# Mutating a minibinder against a VapC-type toxin

This site on a VapC-type toxin from the TACK group posed a mixed chemical problem. Its largely helical surface set aliphatic and aromatic side chains among polar and charged ones, so a partner had to cover oily patches while accommodating hydrogen-bonding groups and charges.

Target sequence: MKYVLDSSAIINLISILGNKSIDLFKESLTSNLAYYKIGNFLWKMGREDLIKDFLNVLKFIHVESVNLNEEVLAIAIKEKLTYYDATYLFLSRKYNVTLVSDDKDLINKGAKKSSEVTL

Starting 72-residue minibinder: NKKDDDDDDDDEEAKEERIKRAQKAQIMIIVKLFPPMYKKFEPEMKEIYDLAENGEYDKAFALYDKLRDALQ

Structure prediction before any mutation:
């Protein structure tokens, strides 16, 4: 386990890494919240035709449901993040692995940008 | 009680099928979500799409890699 990815990282790494993204995804973890974010993104973009393509890629990423969690809320309060962003930081700390995100708030808390990931 | 140890190779074929489906899926996401990034290569993006529809994923990715490198 080398990375925690949020939805922005998952989407952008497909373009940045191309065929190599699957190898990175196999060593990566995300929150189940990424499913809702990607689903909402596809709905907003009018790209429902891509849902099966994302399902076929996402199955290589380990997914953890965190749900309502005292530690996540404590992180959100301490770091002044949304509960959603704190979920990814929580996973990064729990597994002691790098968080990859293109979200400004998570980058400010030490996340690596997707463009900065090396294979 | 399972067959002998030679059945371990069945998992490898299933892994390859999952990888192939993911390769096609990645290509579809690339050609449908990122066209503005590759607008001057629109004919090549169509060729990448056609290669993927014909199951030629290695060729599709090789062409995509050339386009991505050309944009650097």
């Amino acid at each position: 386990m080398k990375y925690v990815l949020d939805s922005s990282a998952i989407i952008n790494l497909i373009s940045i890494l191309g065929n190599k993204s699957i190898d990175l995804f196999k060593e990566s973890l995300t929150s189940n919240l990424a499913y809702y974010k990607i689903g909402n993104f596809l709905w907003k973009m009018g790209r429902e035709d891509l849902i099966k393509d994302f399902l076929n890629v996402l199955k290589f990423i380990h997914v953890e449901s965190v749900n309502l969690n005292e530690e996540v809320l404590a992180i959100a309060i301490k770091e002044k993040l949304t509960y959603y962003d704190a979920t990814y930081l929580f996973l990064s700390r729990k597994y002691n692995v790098t968080l990859v995100s293109d979200d400004k708030d998570l980058i400010n808390k030490g996340a690596k940008k997707s463009s900065e990931v090396t294979l | 009680n399972k067959k002998d140890d030679d059945d371990d190779d069945d998992d490898e074929e299933a892994k390859e099928e999952r990888i192939k489906r993911a390769q096609k899926a990645q290509i579809m996401i690339i050609v449908k979500l990122f066209p503005p990034m590759y607008k001057k290569f629109e004919p090549e993006m169509k060729e990448i799409y056609d290669l993927a529809e014909n199951g030629e994923y290695d060729k599709a990715f090789a062409l995509y890699d050339k386009l991505r490198d050309a944009l650097q």

All structures and effects described here were computed, not measured experimentally. Each step mutated the template, meaning the best binder up to that point, and was compared with it.

## Step 1: p.Gln26Arg + p.Lys32Ala + p.Arg68Leu

Predicted effect on the binder's hold on the target: much looser. The variant could not be placed reliably. In the template, Gln26 had hydrogen-bonded to the target's Ser21 and Gly18 backbone, Lys32 had formed a salt bridge with target Asp49, and Arg68 had bonded to the target's Ile16 backbone. Alanine and leucine cannot supply such side-chain bonds, but no mutation could be blamed individually.

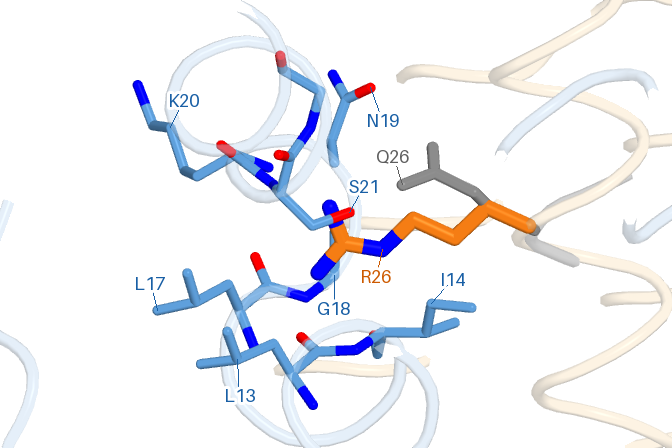
Binder p.Gln26Arg overlaid on the earlier pose near target Ile14, Gly18, Ser21 and Ile22, with the old side chain gray, the new one orange and target residues blue. The close-ups each come from a single predicted structure, whose polar contacts are dashed; the text goes by what most predictions agree on, which may be fewer bonds.

## Step 2: p.Ala22Gly + p.Leu33Gly + p.Arg68Met

The modelled interaction between the target and this variant suffered greatly, leaving its position uncertain. Binder Ala22 had rested against target Ile22 and Phe60, and binder Leu33 against target Phe41 and Leu50. The glycines may have removed packing and loosened helix 1, while methionine could not reproduce Arg68's hydrogen bond.

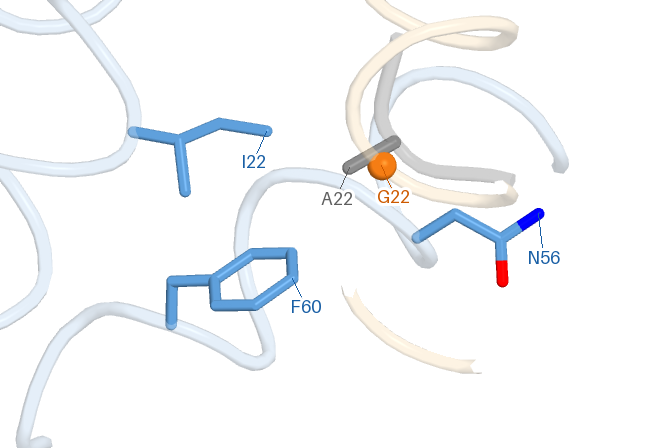
Binder p.Ala22Gly with target Ile22, Asn56 and Phe60.

## Step 3: p.Met28Lys

This mutation probably impaired binding severely, as no dependable pose was predicted. Binder Met28 had lain against target Asp53. Lysine might have been expected to pair with that carboxylate, so the contacts left the result unexplained.

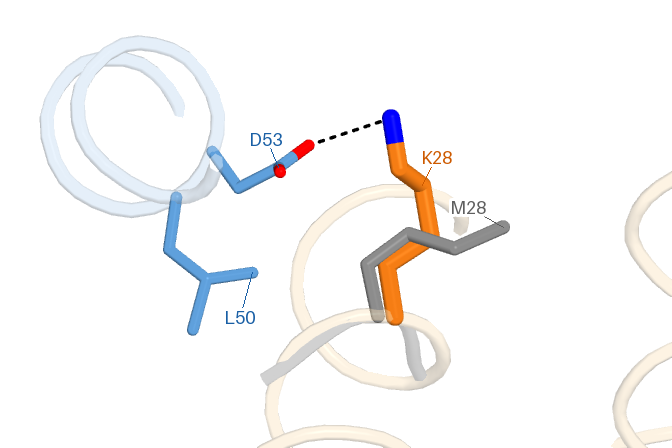
Binder p.Met28Lys with target Leu50 and Asp53.

## Step 4: p.Tyr38Thr

With the template as the baseline, p.Tyr38Thr lowered predicted affinity. Binder Tyr38 had only grazed target Ser15, and threonine made no lasting contact. The aromatic ring may have supported the binder's own structure.

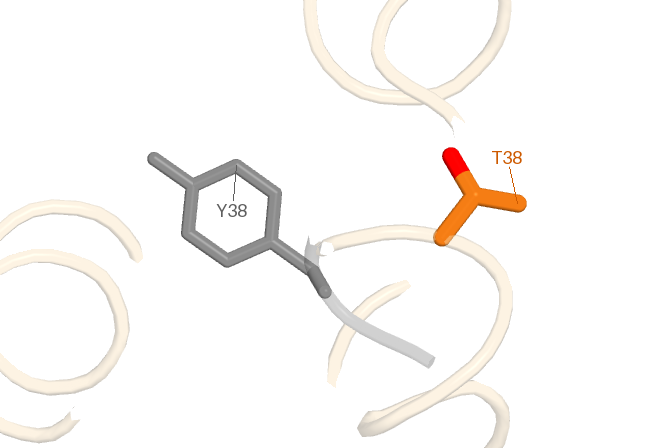
Binder p.Tyr38Thr, with the old binder overlaid on the new pose and no target residue near enough to draw.

## Step 5: p.Ile29Met

Versus the template, p.Ile29Met was predicted to bind far worse, with no trustworthy pose. Binder Ile29 had nestled among target Ile14, Asp53 and Phe54. Methionine is also hydrophobic but is longer and more flexible, suggesting that shape mattered here.

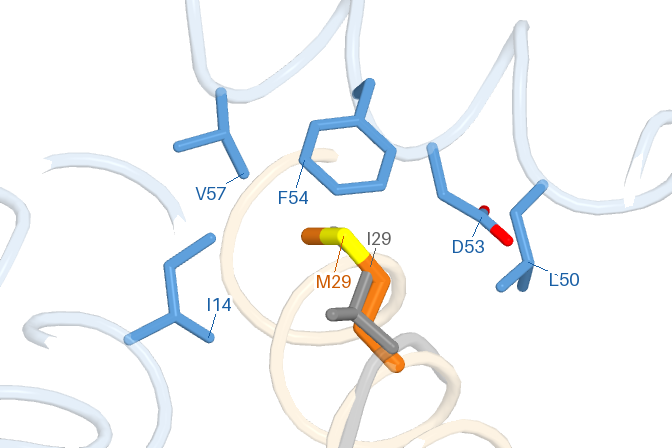
Binder p.Ile29Met with target Ile14, Asp53, Phe54 and Val57.

## Step 6: p.Arg21Leu

Computed effect on the binder's hold: looser. Binder Arg21 had sat near the like charge of target Lys59, whereas leucine packed against target Asn56. Removing a repulsion looked helpful, so the contacts did not account for the loss.

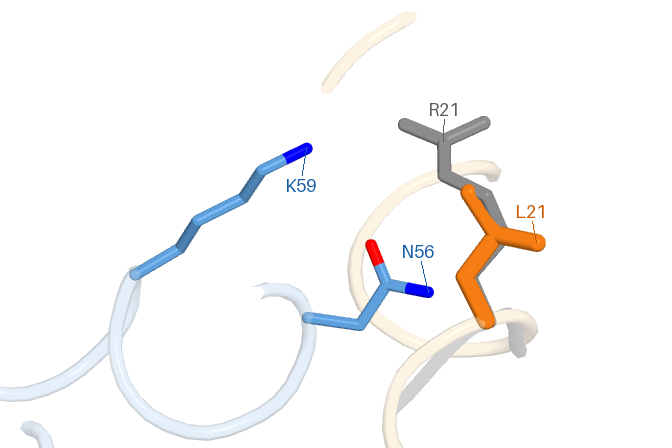
Binder p.Arg21Leu with target Asn56 and Lys59.

## Step 7: p.Arg18Val

The predicted interaction with the p.Arg18Val variant suffered badly, and its placement became unreliable. Binder Arg18 had merely brushed target Lys59 and Phe60. Valine's lower helix propensity may have mattered more than those faint contacts.

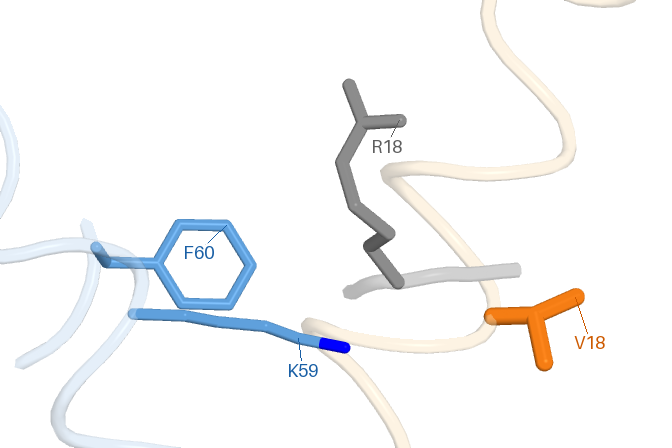
Binder p.Arg18Val overlaid on the earlier pose, with target Lys59 and Phe60.

## Step 8: p.Tyr38Asn

According to the model, p.Tyr38Asn probably impaired binding. Asparagine lost the tyrosine's light touch on target Ser15, although binder Phe34 gained packing against target Ile11. As with threonine, a small polar residue seemed a poor substitute for the ring.

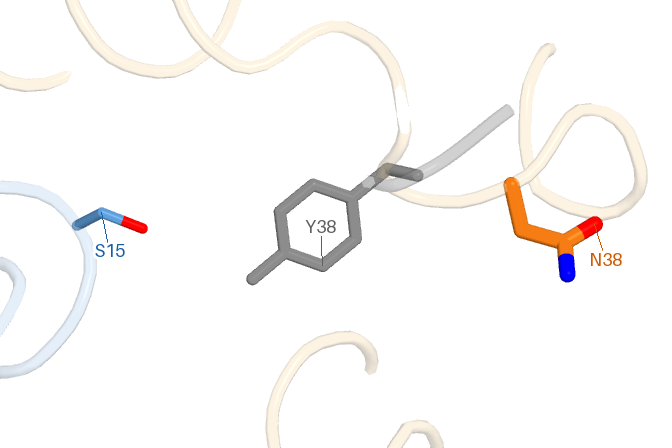
Binder p.Tyr38Asn with target Ser15.

## Step 9: p.Ile19Ala

Relative to the template, p.Ile19Ala lowered computed affinity. Binder Ile19 had packed against target Phe60, which alanine scarcely reached. A methyl group probably covered too little of the ring.

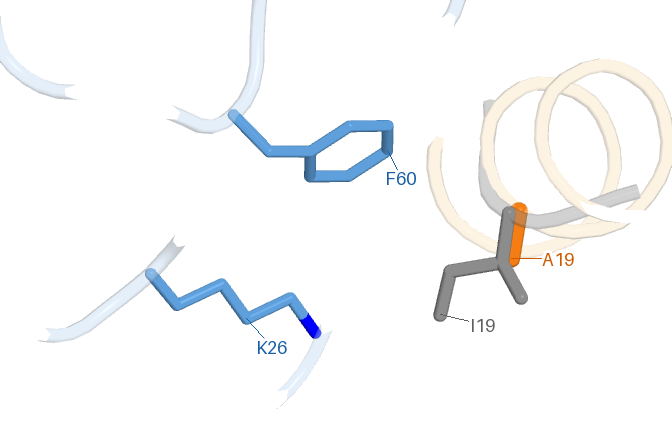
Binder p.Ile19Ala with target Lys26 and Phe60.

## Step 10: p.Ile19Asp

This variant was predicted to bind worse than the template. Aspartate traded packing on target Phe60 for a salt bridge with target Lys26. Binder Arg18 now leaned on Phe60 but approached the like charge of Lys26, and binder Gln26 lost its packing on target Ile14. The new ion pair apparently did not repay these costs.

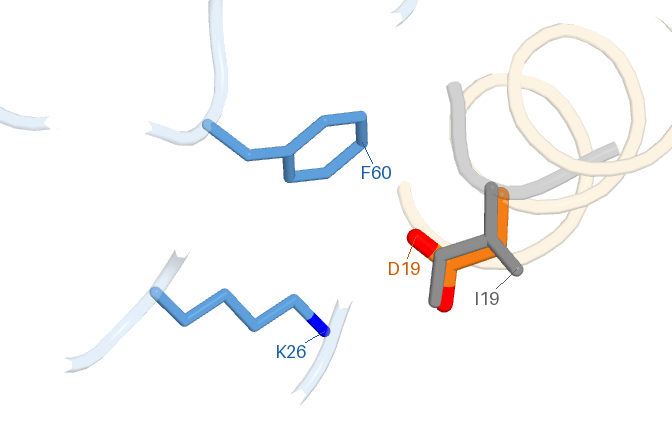
Binder p.Ile19Asp with target Lys26 and Phe60.

## Step 11: p.Ile19Thr

Modelled effect on the binder's hold: looser. Threonine only skimmed target Lys26 and Phe60, and binder Gln26 lost its hydrogen bond to the target's Gly18 backbone. Threonine branches like isoleucine, so all three substitutions pointed to a need for nonpolar bulk.

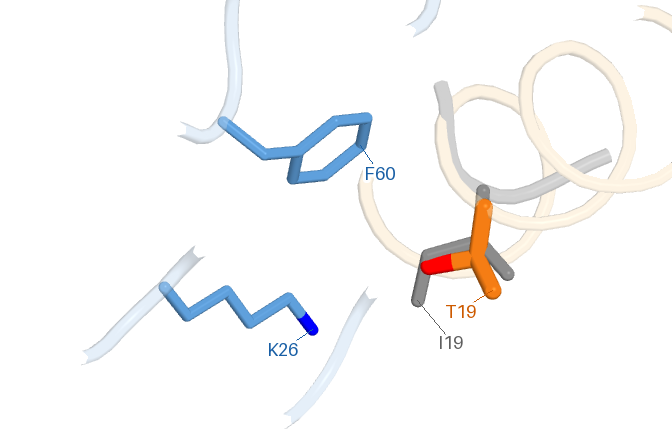
Binder p.Ile19Thr with target Lys26 and Phe60.

## Step 12: p.Ala22Val + p.Gln26Leu + p.Met28Arg

The predicted interaction benefited, and this variant became the template. Binder Val22 kept alanine's contacts with target Ile22 and Phe60 and added Val57. Binder Leu26 gave up glutamine's hydrogen bonds, stayed against target Ile14 and Ile22, and also reached Val57. Both plausibly filled out one hydrophobic patch.

Binder Arg28 retained packing on target Asp53 and added a salt bridge, while binder Arg21 no longer sat close to target Lys59. Given the lysine result in step 3, positive charge alone at position 28 seemed insufficient. None of the three mutations could be credited separately.

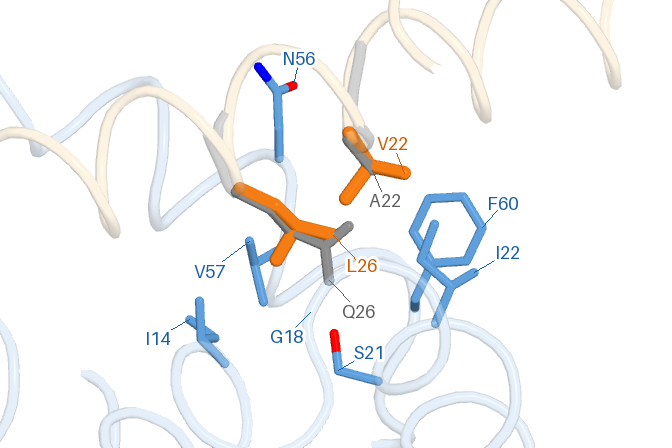
Binder p.Gln26Leu + p.Ala22Val with target Ile14, Ile22, Val57 and Phe60.

## Step 13: p.Ile19Tyr + p.Gln23Thr + p.Lys32Asp

Together these mutations probably impaired binding heavily, and the model settled on no convincing arrangement. Binder Lys32 had paired with target Asp49, packed on Leu50 and made a backbone hydrogen bond with Arg47; aspartate there might have repelled Asp49. The binder's Ile19 packing on target Phe60 and Gln23 hydrogen bond to target Asn19 were also at stake, so the cause remained shared or unknown.

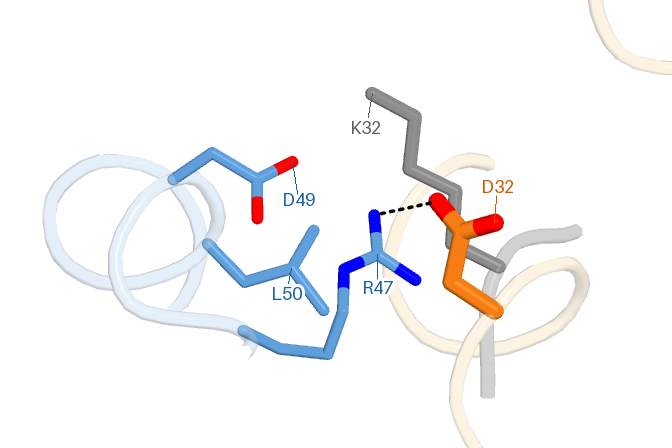
Binder p.Lys32Asp with target Arg47, Asp49 and Leu50.

## Step 14: p.Ile19Leu + p.Leu26Gln + p.Phe34Asp

Against the template baseline, this combination sharply lowered predicted affinity and left the pose undetermined. It reshaped the side chain facing target Phe60, returned a polar amide to the target's Ile14, Ile22 and Val57 patch, and put a charge where binder Phe34 had covered target Ser15. Any of these could have contributed.

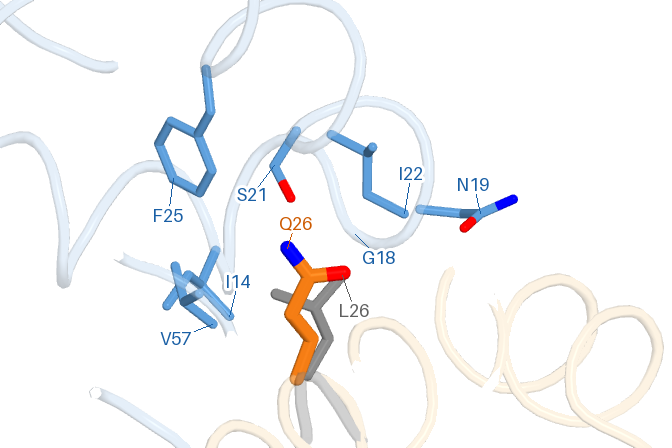
Binder p.Leu26Gln overlaid on the earlier pose, with target Ile14, Ser21, Ile22 and Val57.

## Step 15: p.Ile48Val

Versus the template, p.Ile48Val was predicted to bind better, and it was carried forward. Neither residue at this position in binder helix 2 touched the target consistently. A shift in internal packing was possible, but the contacts offered no explanation.

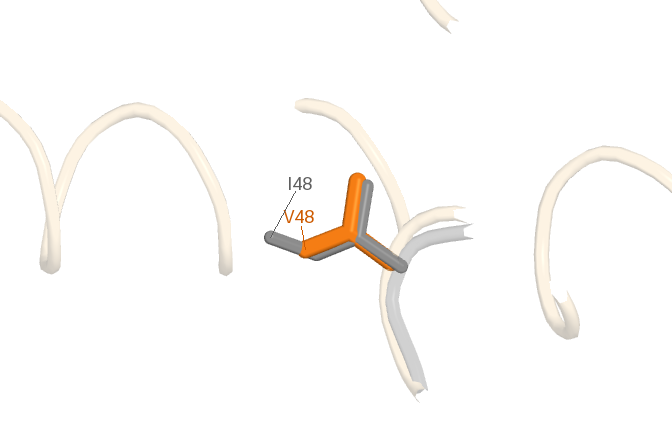
Binder p.Ile48Val, with no target residue within drawing range.

## Step 16: p.Pro35Gly

Predicted effect on the binder's hold: tighter. The mutation was kept. Neither proline nor glycine engaged the target steadily, and binder Leu33 actually lost packing against target Leu50 and Phe54. Replacing the rigid proline may have relaxed this part of helix 1, though the contacts did not show why that helped.

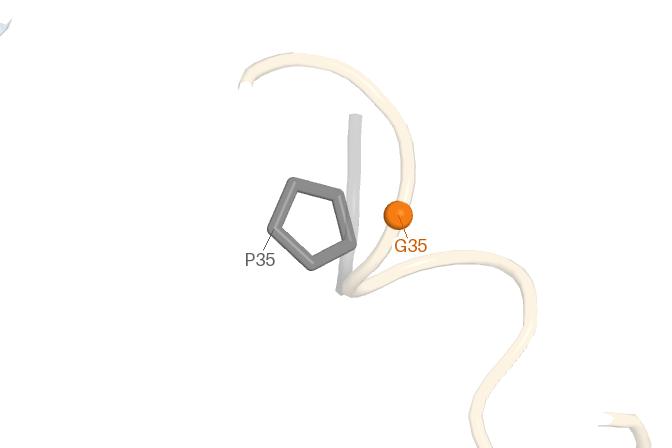
Binder p.Pro35Gly, with no target residue close enough to appear.

## The resulting design

The best design carried p.Ala22Val + p.Gln26Leu + p.Met28Arg + p.Pro35Gly + p.Ile48Val. It was predicted to bind far better than the starting binder, with a confidently modelled interface.

Final sequence: NKKDDDDDDDDEEAKEERIKRVQKALIRIIVKLFGPMYKKFEPEMKEVYDLAENGEYDKAFALYDKLRDALQ

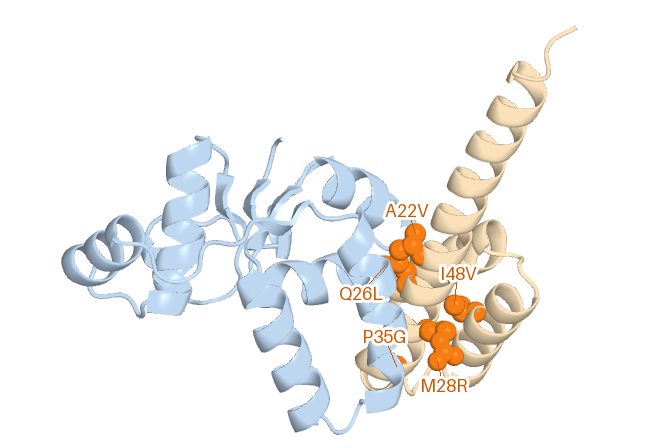
The final complex, with the target pale blue, the binder pale orange and side chains differing from the start as orange spheres.

## What the predictions favored at this site

The predictions favored a well-fitted hydrophobic face on binder helix 1. Ile19 covered target Phe60, Val22 and Leu26 shared the target patch around Ile22 and Val57, and Leu26, Ile29 and Ile30 met target Ile14. Further along, binder Leu33 met target Phe41, and binder Phe34 met target Ile11 and Ser15.

Polar contacts flanked this face. Binder Arg28 and Lys32 paired with target Asp53 and Asp49, and binder Gln23 bonded to target Asn19. From helix 3, Phe61 packed on target Gly18 and Asn19, while Tyr64 and Arg68 hydrogen-bonded to target Ser15 and the Ile16 backbone, respectively. Away from direct contact, binder Gly35 and Val48 were preferred.

On the binder, the predictions argued against small or polar residues at 19 and 38, methionine at 29, valine at 18, leucine at 21 and lysine alone at 28. Replacing Lys32, Leu33, Phe34 or Arg68 also looked risky, although those were only changed in combinations.